Researcher: The target is a bacterial HTH cro/C1-type domain-containing protein.

Target sequence: MTINTHIEIRLKNPIHPGNFIKYEVIEPLALSVTSAANILGVSRATLSALLNERAHLSPEMALRIEKAFGVSMDTLMRMQSSYDIAQTRKRAAEIKVAPYSKKSIEPNTATRKN

Starting minibinder: DDDDDKGSGGKISKKFRQRIKYVVAIFAYTFPNEVLKDFVDTMKELKNKKFESEEDKKIKEFISLILDFFEIEEVQ

This is the structural model for those sequences.
Amino acid sequence: MTINTHIEIRLKNPIHPGNFIKYEVIEPLALSVTSAANILGVSRATLSALLNERAHLSPEMALRIEKAFGVSMDTLMRMQSSYDIAQTRKRAAEIKVAPYSKKSIEPNTATRKN
Amino acid sequence: DDDDDKGSGGKISKKFRQRIKYVVAIFAYTFPNEVLKDFVDTMKELKNKKFESEEDKKIKEFISLILDFFEIEEVQ
């Protein structure tokens, strides 16, 4: 019998796709948020929320960014998903859910303590 | 225009370090955890080898920089 420790590798500081887009796409092109929003066909407020990490990257936005700036939609969506996983795992103790157990439903135990 | 602005005489610039950070992040988001584990294990093995030259010392420092972007969690 082999006892094996599972090793999980994660980034210490996961990167939100909005941060990546701001500093690796928009800023190097010297675009204002207003100009970039016009190029992407979205409101400035929508883009600003993404760049300031207040909104998730949607698949539609990721496709707009791929079309306009050539950054892979797949990479951007994986970045968002990995960021969300990391952030949620940091809060795991706050999310209280018991594993599902398929138990027989007992008569007379439909409600608690009464 | 100052050519040294891009590579200050043998020092790793903050801009280059930022670029490495994003490259490492994309690598981590693109590949499955098994590949990341193999990569990290290899880097740790290289870091632990006894290298004595000045070039080897720089290689170890770069390996340490790379490893610093990752955290390793053993699930028991």
């Amino acid at each position: 019998m082999t006892i094996n420790t599972h090793i999980e590798i994660r980034l210490k500081n996961p990167i939100h796709p909005g941060n990546f887009i701001k500093y690796e796409v928009i800023e190097p092109l010297a675009l204002s948020v207003t100009s970039a929003a016009n190029i992407l066909g979205v409101s400035r407020a929508t883009l600003s929320a993404l760049l300031n990490e207040r909104a998730h990257l949607s698949p539609e936005m990721a496709l707009r960014i791929e079309k306009a700036f050539g950054v892979s939609m797949d990479t951007l969506m994986r970045m968002q998903s990995s960021y969300d996983i990391a952030q949620t795992r940091k809060r795991a103790a706050e999310i209280k859910v018991a594993p599902y157990s398929k138990k027989s439903i007992e008569p007379n135990t439909a409600t608690r303590k009464n | 225009d100052d050519d040294d602005d891009k590579g200050s005489g043998g020092k790793i610039s903050k801009k280059f370090r930022q670029r490495i950070k994003y490259v490492v992040a994309i690598f981590a988001y693109t590949f499955p955890n098994e590949v990341l584990k193999d990569f990290v294990d290899t880097m740790k093995e290289l870091k632990n080898k006894k290298f004595e030259s000045e070039e080897d010392k720089k290689i170890k420092e770069f390996i340490s920089l790379i490893l610093d972007f990752f955290e390793i969690e053993e699930v028991q």

Modeller: All structures and binding outcomes here are computed predictions, not assay measurements.

Researcher: Binder Tyr29, in the first helix, rests against target Leu11 and Ser82 and hydrogen-bonds to the Ile15 backbone. Does Tyr29His improve binding?

Modeller: Yes, predicted binding goes up greatly, making this the current lead. His29 sits against target Arg78, Met79 and Ser82, hydrogen-bonding to Ser82 and, through its own backbone, to Arg78. Binder Thr30 gains a hydrogen bond to target Thr75, and binder Tyr22 reaches target Tyr23. The smaller ring probably fits better against the target helix carrying Arg78.

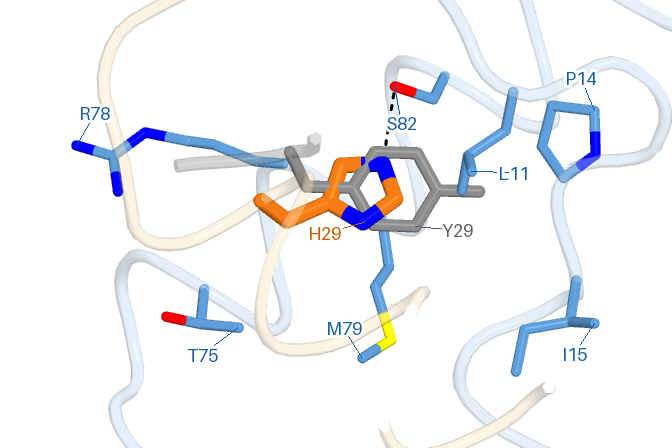
Tyr29His, with the old side chain gray, the new one orange, and target residues including Leu11, Arg78, Met79 and Ser82 blue. Dashes in these pictures mark polar contacts in a single prediction; the text follows the consensus of the predictions, so the two can differ.

Researcher: Binder Asn33 touches target Glu8 and Ile9 and hydrogen-bonds to the Ile9 backbone. What happens with Asn33Thr?

Modeller: Predicted binding goes down, so Asn33 stays. Threonine makes no lasting target contact, perhaps because it is too short to reach the backbone as the amide does.

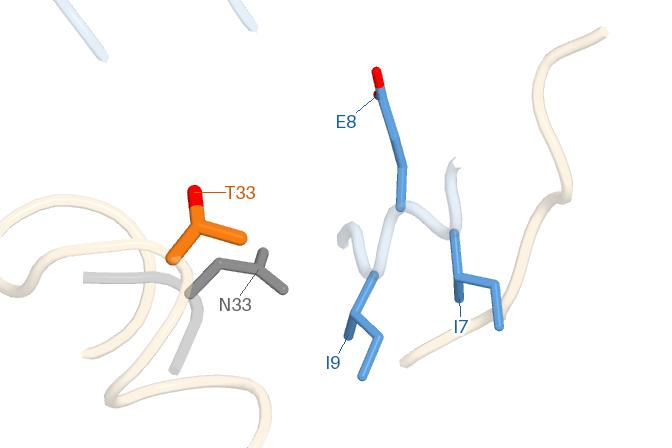
Asn33Thr beside target Ile7, Glu8 and Ile9.

Researcher: How does Tyr22Phe+Ala28Met+Asp68Glu+Glu73Met compare with the current lead? Tyr22 lies against target Ile15, Phe20, Tyr23 and Glu24 and hydrogen-bonds to Asn19. Ala28 touches target Leu11, Asp68 salt-bridges target Lys12, and Glu73 contacts target Glu8 and Arg10.

Modeller: It falls far short in predicted affinity. Phe22 keeps the packing without the hydrogen bond, and Glu68 loses the salt bridge. Met28 spreads across target Ile9 to Leu11, while Met73 keeps the old contacts. The lost polar interactions may matter, but no single change can be blamed.

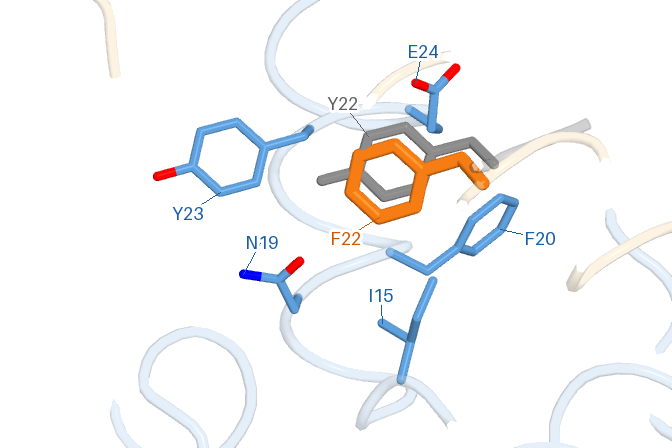
Tyr22Phe among target Ile15, Asn19, Phe20, Tyr23 and Glu24.

Researcher: Phe70, on the binder's strand, lies against target Ile9 and Leu11. Describe the effect of Phe70Leu.

Modeller: Predicted affinity falls, and the candidate is set aside. Leucine touches the same residues, though binder Asn33 stops packing against target Ile9. The smaller side chain may fill this hydrophobic patch less fully in this design.

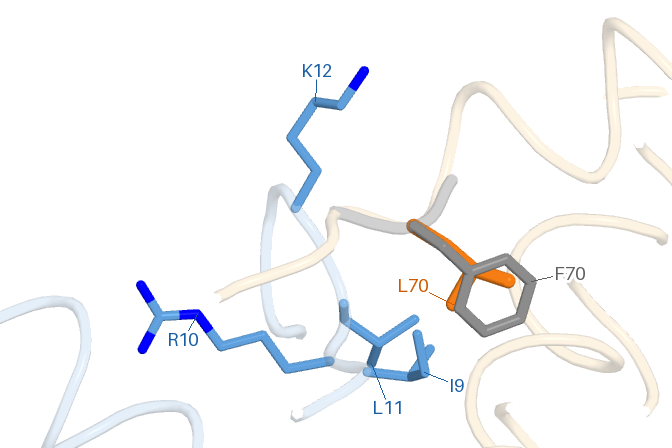
Phe70Leu beside target Ile9 and Leu11.

Researcher: Binder Arg19 salt-bridges target Glu24, while binder Phe69 and Glu71 pair backbones with target Lys12 and Arg10. Does Arg19His+Phe69Met+Glu71Met improve or spoil binding?

Modeller: Neither, in the predictions, so the current lead stands. His19 hydrogen-bonds to target Glu24, and both methionines preserve the backbone pairing, which presumably depends little on these side chains.

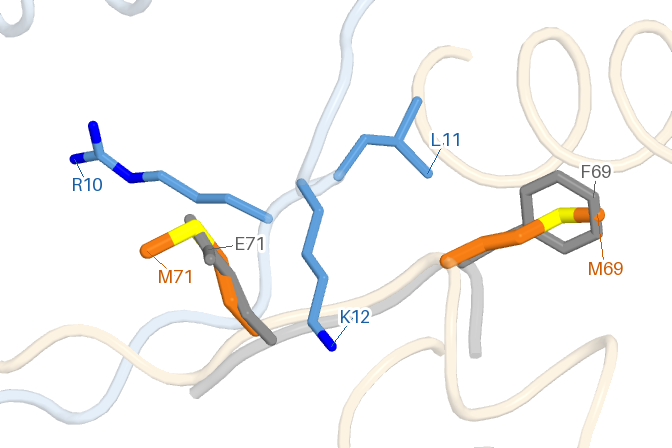
Phe69Met+Glu71Met along target Arg10, Leu11 and Lys12.

Researcher: Is Gln18Arg+Ala28Val+Lys44Leu expected to keep, gain or lose binding? Ala28 touches target Leu11; the other two have no stable target contact.

Modeller: It is expected to gain, and becomes the current lead. Val28 reaches target Arg10 as well as Leu11, while Arg18 and Leu44 find no steady partner. Binder Asn33 trades some packing for a hydrogen bond to the target's Ile7 backbone. Valine's modest extra bulk may help, though its share cannot be separated out.

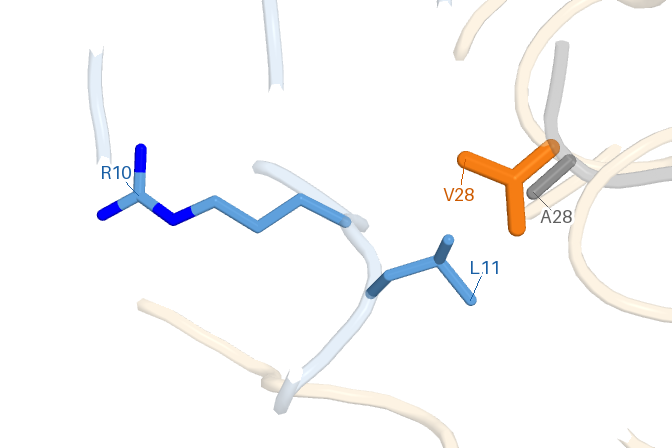
Ala28Val beside target Arg10 and Leu11.

Researcher: Does Tyr22His+Ile26Leu+Phe70Leu+Val75Lys bind better? Tyr22 hydrogen-bonds to target Asn19, Ile26 touches target Phe20, Phe70 meets target Ile9, and Val75 lies against target His6 and Glu8.

Modeller: Yes, predicted binding goes up, and all four changes enter the current lead. His22 hydrogen-bonds to both Asn19 and Glu24 on the target. Lys75 salt-bridges target Glu8, although it sits near the like-charged Arg10. Both leucines keep their predecessors' contacts. The new polar pairings plausibly help; Phe70Leu, unfavorable alone earlier, may just be carried along.

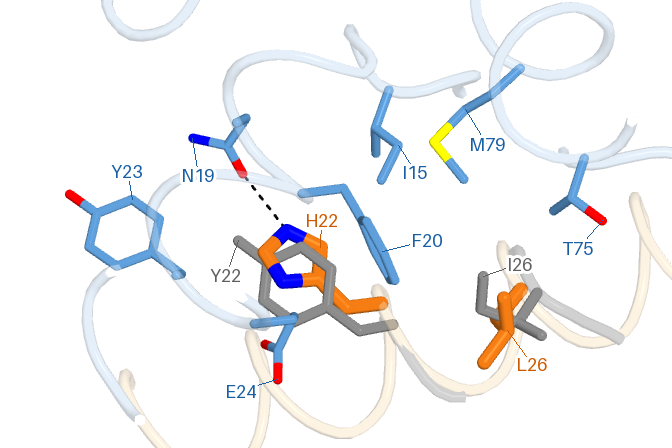
Tyr22His+Ile26Leu near target Asn19, Phe20, Tyr23 and Glu24.

Researcher: What happens with Asp1Asn+Lys21Leu+Phe69Leu+Glu73Asp? Asp1 has no steady partner, Lys21 touches target Ile15, Phe69 pairs with the target's Lys12 backbone, and Glu73 salt-bridges target Arg10.

Modeller: Predicted binding stays put, and the changes are not kept. Each of those interactions survives, which probably explains it, despite some reshuffled packing around target Leu11.

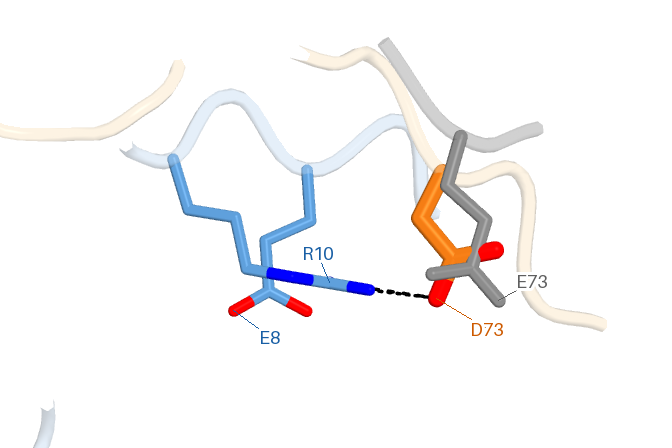
Glu73Asp beside target Glu8 and Arg10.

Researcher: Binder Lys50 sits in a loop away from the target. How does Lys50Leu compare with the current lead?

Modeller: It matches closely in predicted affinity and is not adopted. Leucine also lies clear of the target, so it probably has little to influence.

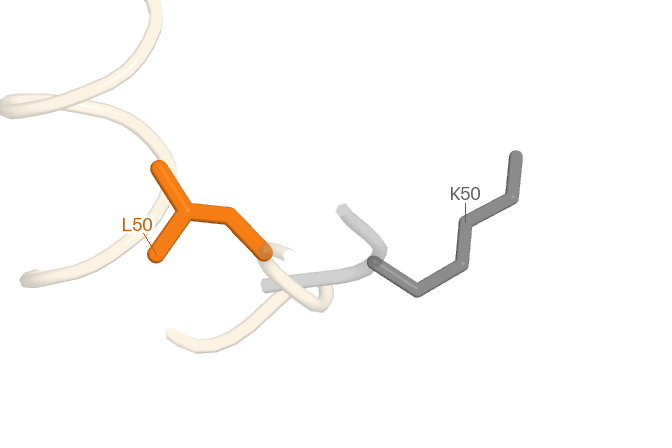
Lys50Leu, with no target residue close enough to draw.

Researcher: Describe the effect of Glu34Gln+Leu70Arg+Ile72Val. Glu34 has no lasting target contact, while Leu70 and Ile72 both rest on target Ile9.

Modeller: Predicted affinity falls sharply. Arg70 only grazes the target strand, Val72 shifts to target Ile7, and Gln34 remains unengaged. Losing hydrophobic cover over target Ile9 is a likely cause, though the changes are not separated.

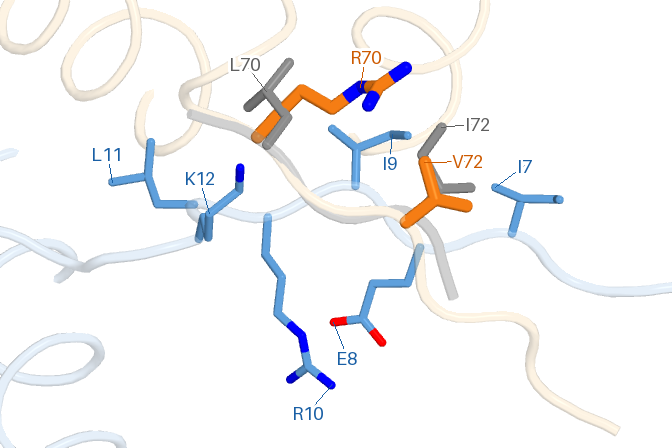
Leu70Arg+Ile72Val along target Ile7 to Lys12.

Researcher: Asp41, in the binder's second helix, has no steady target partner. Does Asp41Asn help or hurt?

Modeller: It is predicted to do neither, so Asp41 stays. Asparagine gains no contact, suggesting this charge matters little to the interface.

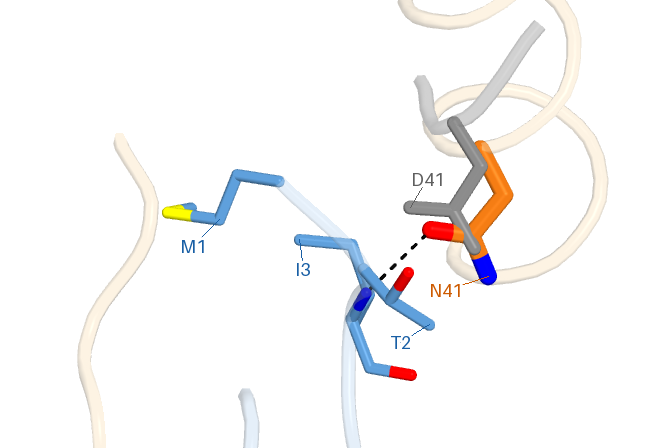
Asp41Asn with target Met1, Thr2 and Ile3.

Researcher: Should Asp68Gly+Leu70Lys+Ile72Leu+Glu73Asp keep, gain or lose binding? Asp68 and Glu73 salt-bridge target Lys12 and Arg10, respectively, and Leu70 and Ile72 cover target Ile9.

Modeller: It is expected to lose heavily. Gly68 gives up its bonds to target Lys12, and Lys70 hardly meets the strand. Leu72 touches target Ile7 and Ile9, and Asp73 keeps its salt bridge, so positions 68 and 70 are the likelier causes.

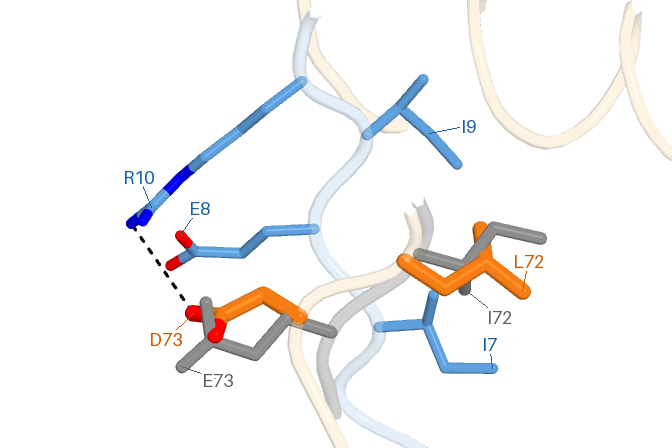
Ile72Leu+Glu73Asp beside target Ile7 to Arg10.

Researcher: The binder's terminal Gln76 makes no stable target contact. Does Gln76Asn improve binding?

Modeller: No, predicted binding stays about the same, and the current lead stands. Asparagine is similarly unengaged, as might be expected at a chain end.

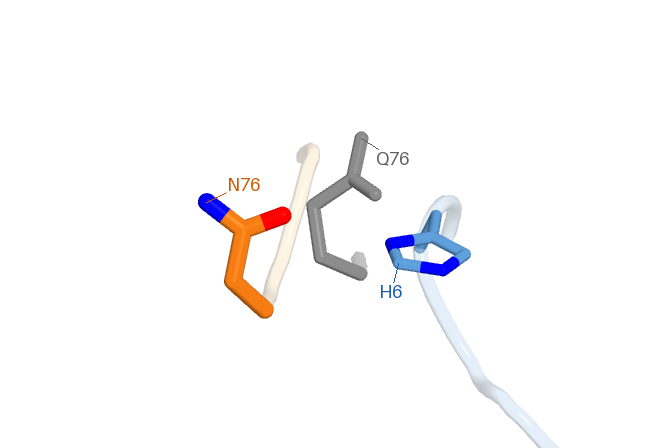
Gln76Asn near target His6.

Researcher: Binder Glu73 pairs backbones with target Glu8, close to its negative charge, and salt-bridges target Arg10. What happens with Glu73Asp alone?

Modeller: Modelled binding stays put, so Glu73 remains. Aspartate preserves those interactions, suggesting that either acid can reach.

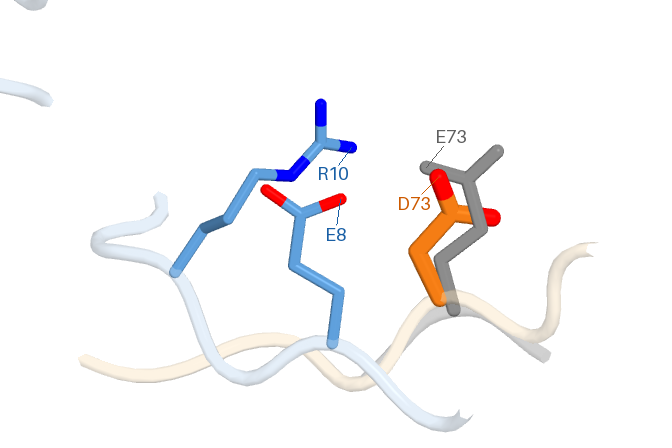
Glu73Asp with target Glu8 and Arg10.

Researcher: Binder Ile72 rests on target Ile9. How does Ile72Phe compare with the current lead?

Modeller: Their predicted affinities are close, and Ile72 stays. The ring touches target Ile7 as well as Ile9, but the added contact brings no evident benefit.

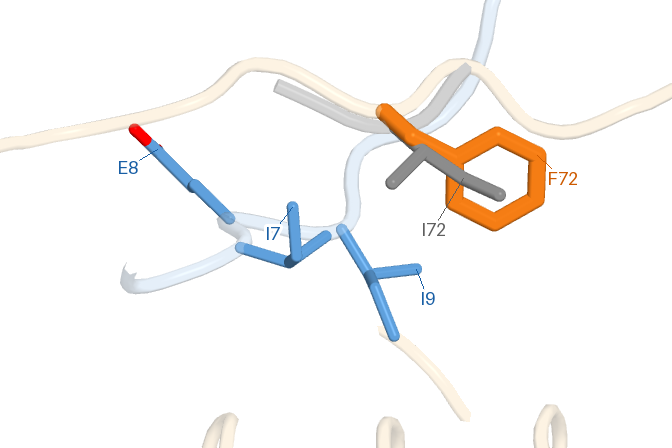
Ile72Phe beside target Ile7, Glu8 and Ile9.

Researcher: Describe the effect of Lys6Val+Glu61Gly+Glu71Lys. Only Glu71 steadily engages the target, touching its Lys12 and holding its Arg10 by backbone pairing and a salt bridge.

Modeller: Predicted affinity holds steady, leaving the current lead in place. Lys71 loses the salt bridge but keeps the backbone pairing and the contact with target Lys12; Val6 and Gly61 gain no contacts. Position 71 seems to contribute mainly through its backbone.

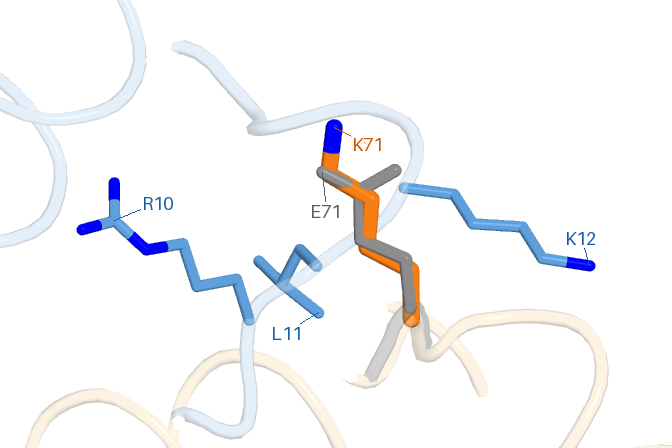
Glu71Lys beside target Arg10, Leu11 and Lys12.

Researcher: Does Arg19Gln+Asn33Leu+Leu36Tyr+Leu70Asn improve or spoil binding? Arg19 salt-bridges target Glu24, Asn33 hydrogen-bonds to the target backbone at Ile7 and Ile9, and both leucines touch target Ile9.

Modeller: It is predicted to spoil it badly. Gln19 scarcely reaches target Glu24, and Leu33 loses the backbone bonds. Tyr36 and Asn70 still touch target Ile9, but binder Ile72 no longer does. Losing the amide at 33 probably contributes, as with Asn33Thr, though the other changes may too.

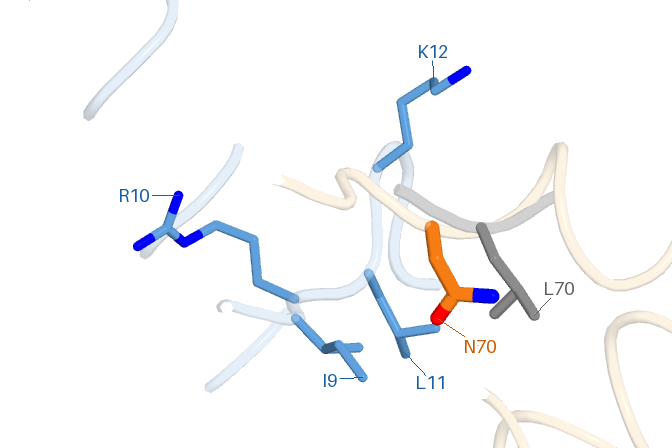
Leu70Asn beside target Ile9 to Lys12.

Researcher: Which design is best overall?

Modeller: The one carrying Gln18Arg+Tyr22His+Ile26Leu+Ala28Val+Tyr29His+Lys44Leu+Phe70Leu+Val75Lys. It is predicted to bind far better than the start, with a confidently modelled interface.

Final sequence: DDDDDKGSGGKISKKFRRRIKHVVALFVHTFPNEVLKDFVDTMLELKNKKFESEEDKKIKEFISLILDFLEIEEKQ

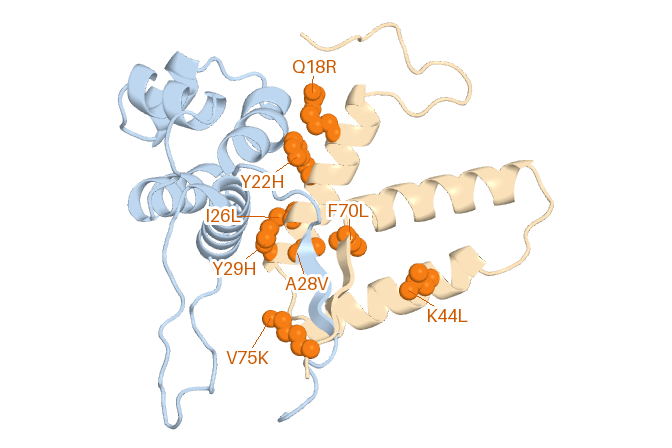
The final complex, with the target pale blue, the binder pale orange, and side chains that differ from the start as orange spheres.

Researcher: What does this target want from a binder?

Modeller: Against the target's helices, the predictions favor compact rings that can hydrogen-bond. Binder His29, by target Arg78 and Met79, is the clearest case. Binder His22, bridging target Asn19 and Glu24, is supported only in combination, as are binder Val28 and Lys75.

Along the target's His6 to Lys12 stretch, they favor backbone pairing from binder positions 69, 71, 73 and 75, with some freedom in the side chains at 69 and 71 and either acid at 73. They also favor binder Asn33 reaching that backbone, hydrophobic residues at 70 and 72 covering target Ile9, and probably binder Asp68 facing target Lys12.

They argue against replacing binder Asn33 and, from combined changes only, against charged or polar residues at 70. Single changes away from the interface, at 41, 50 or 76, offer no predicted gain.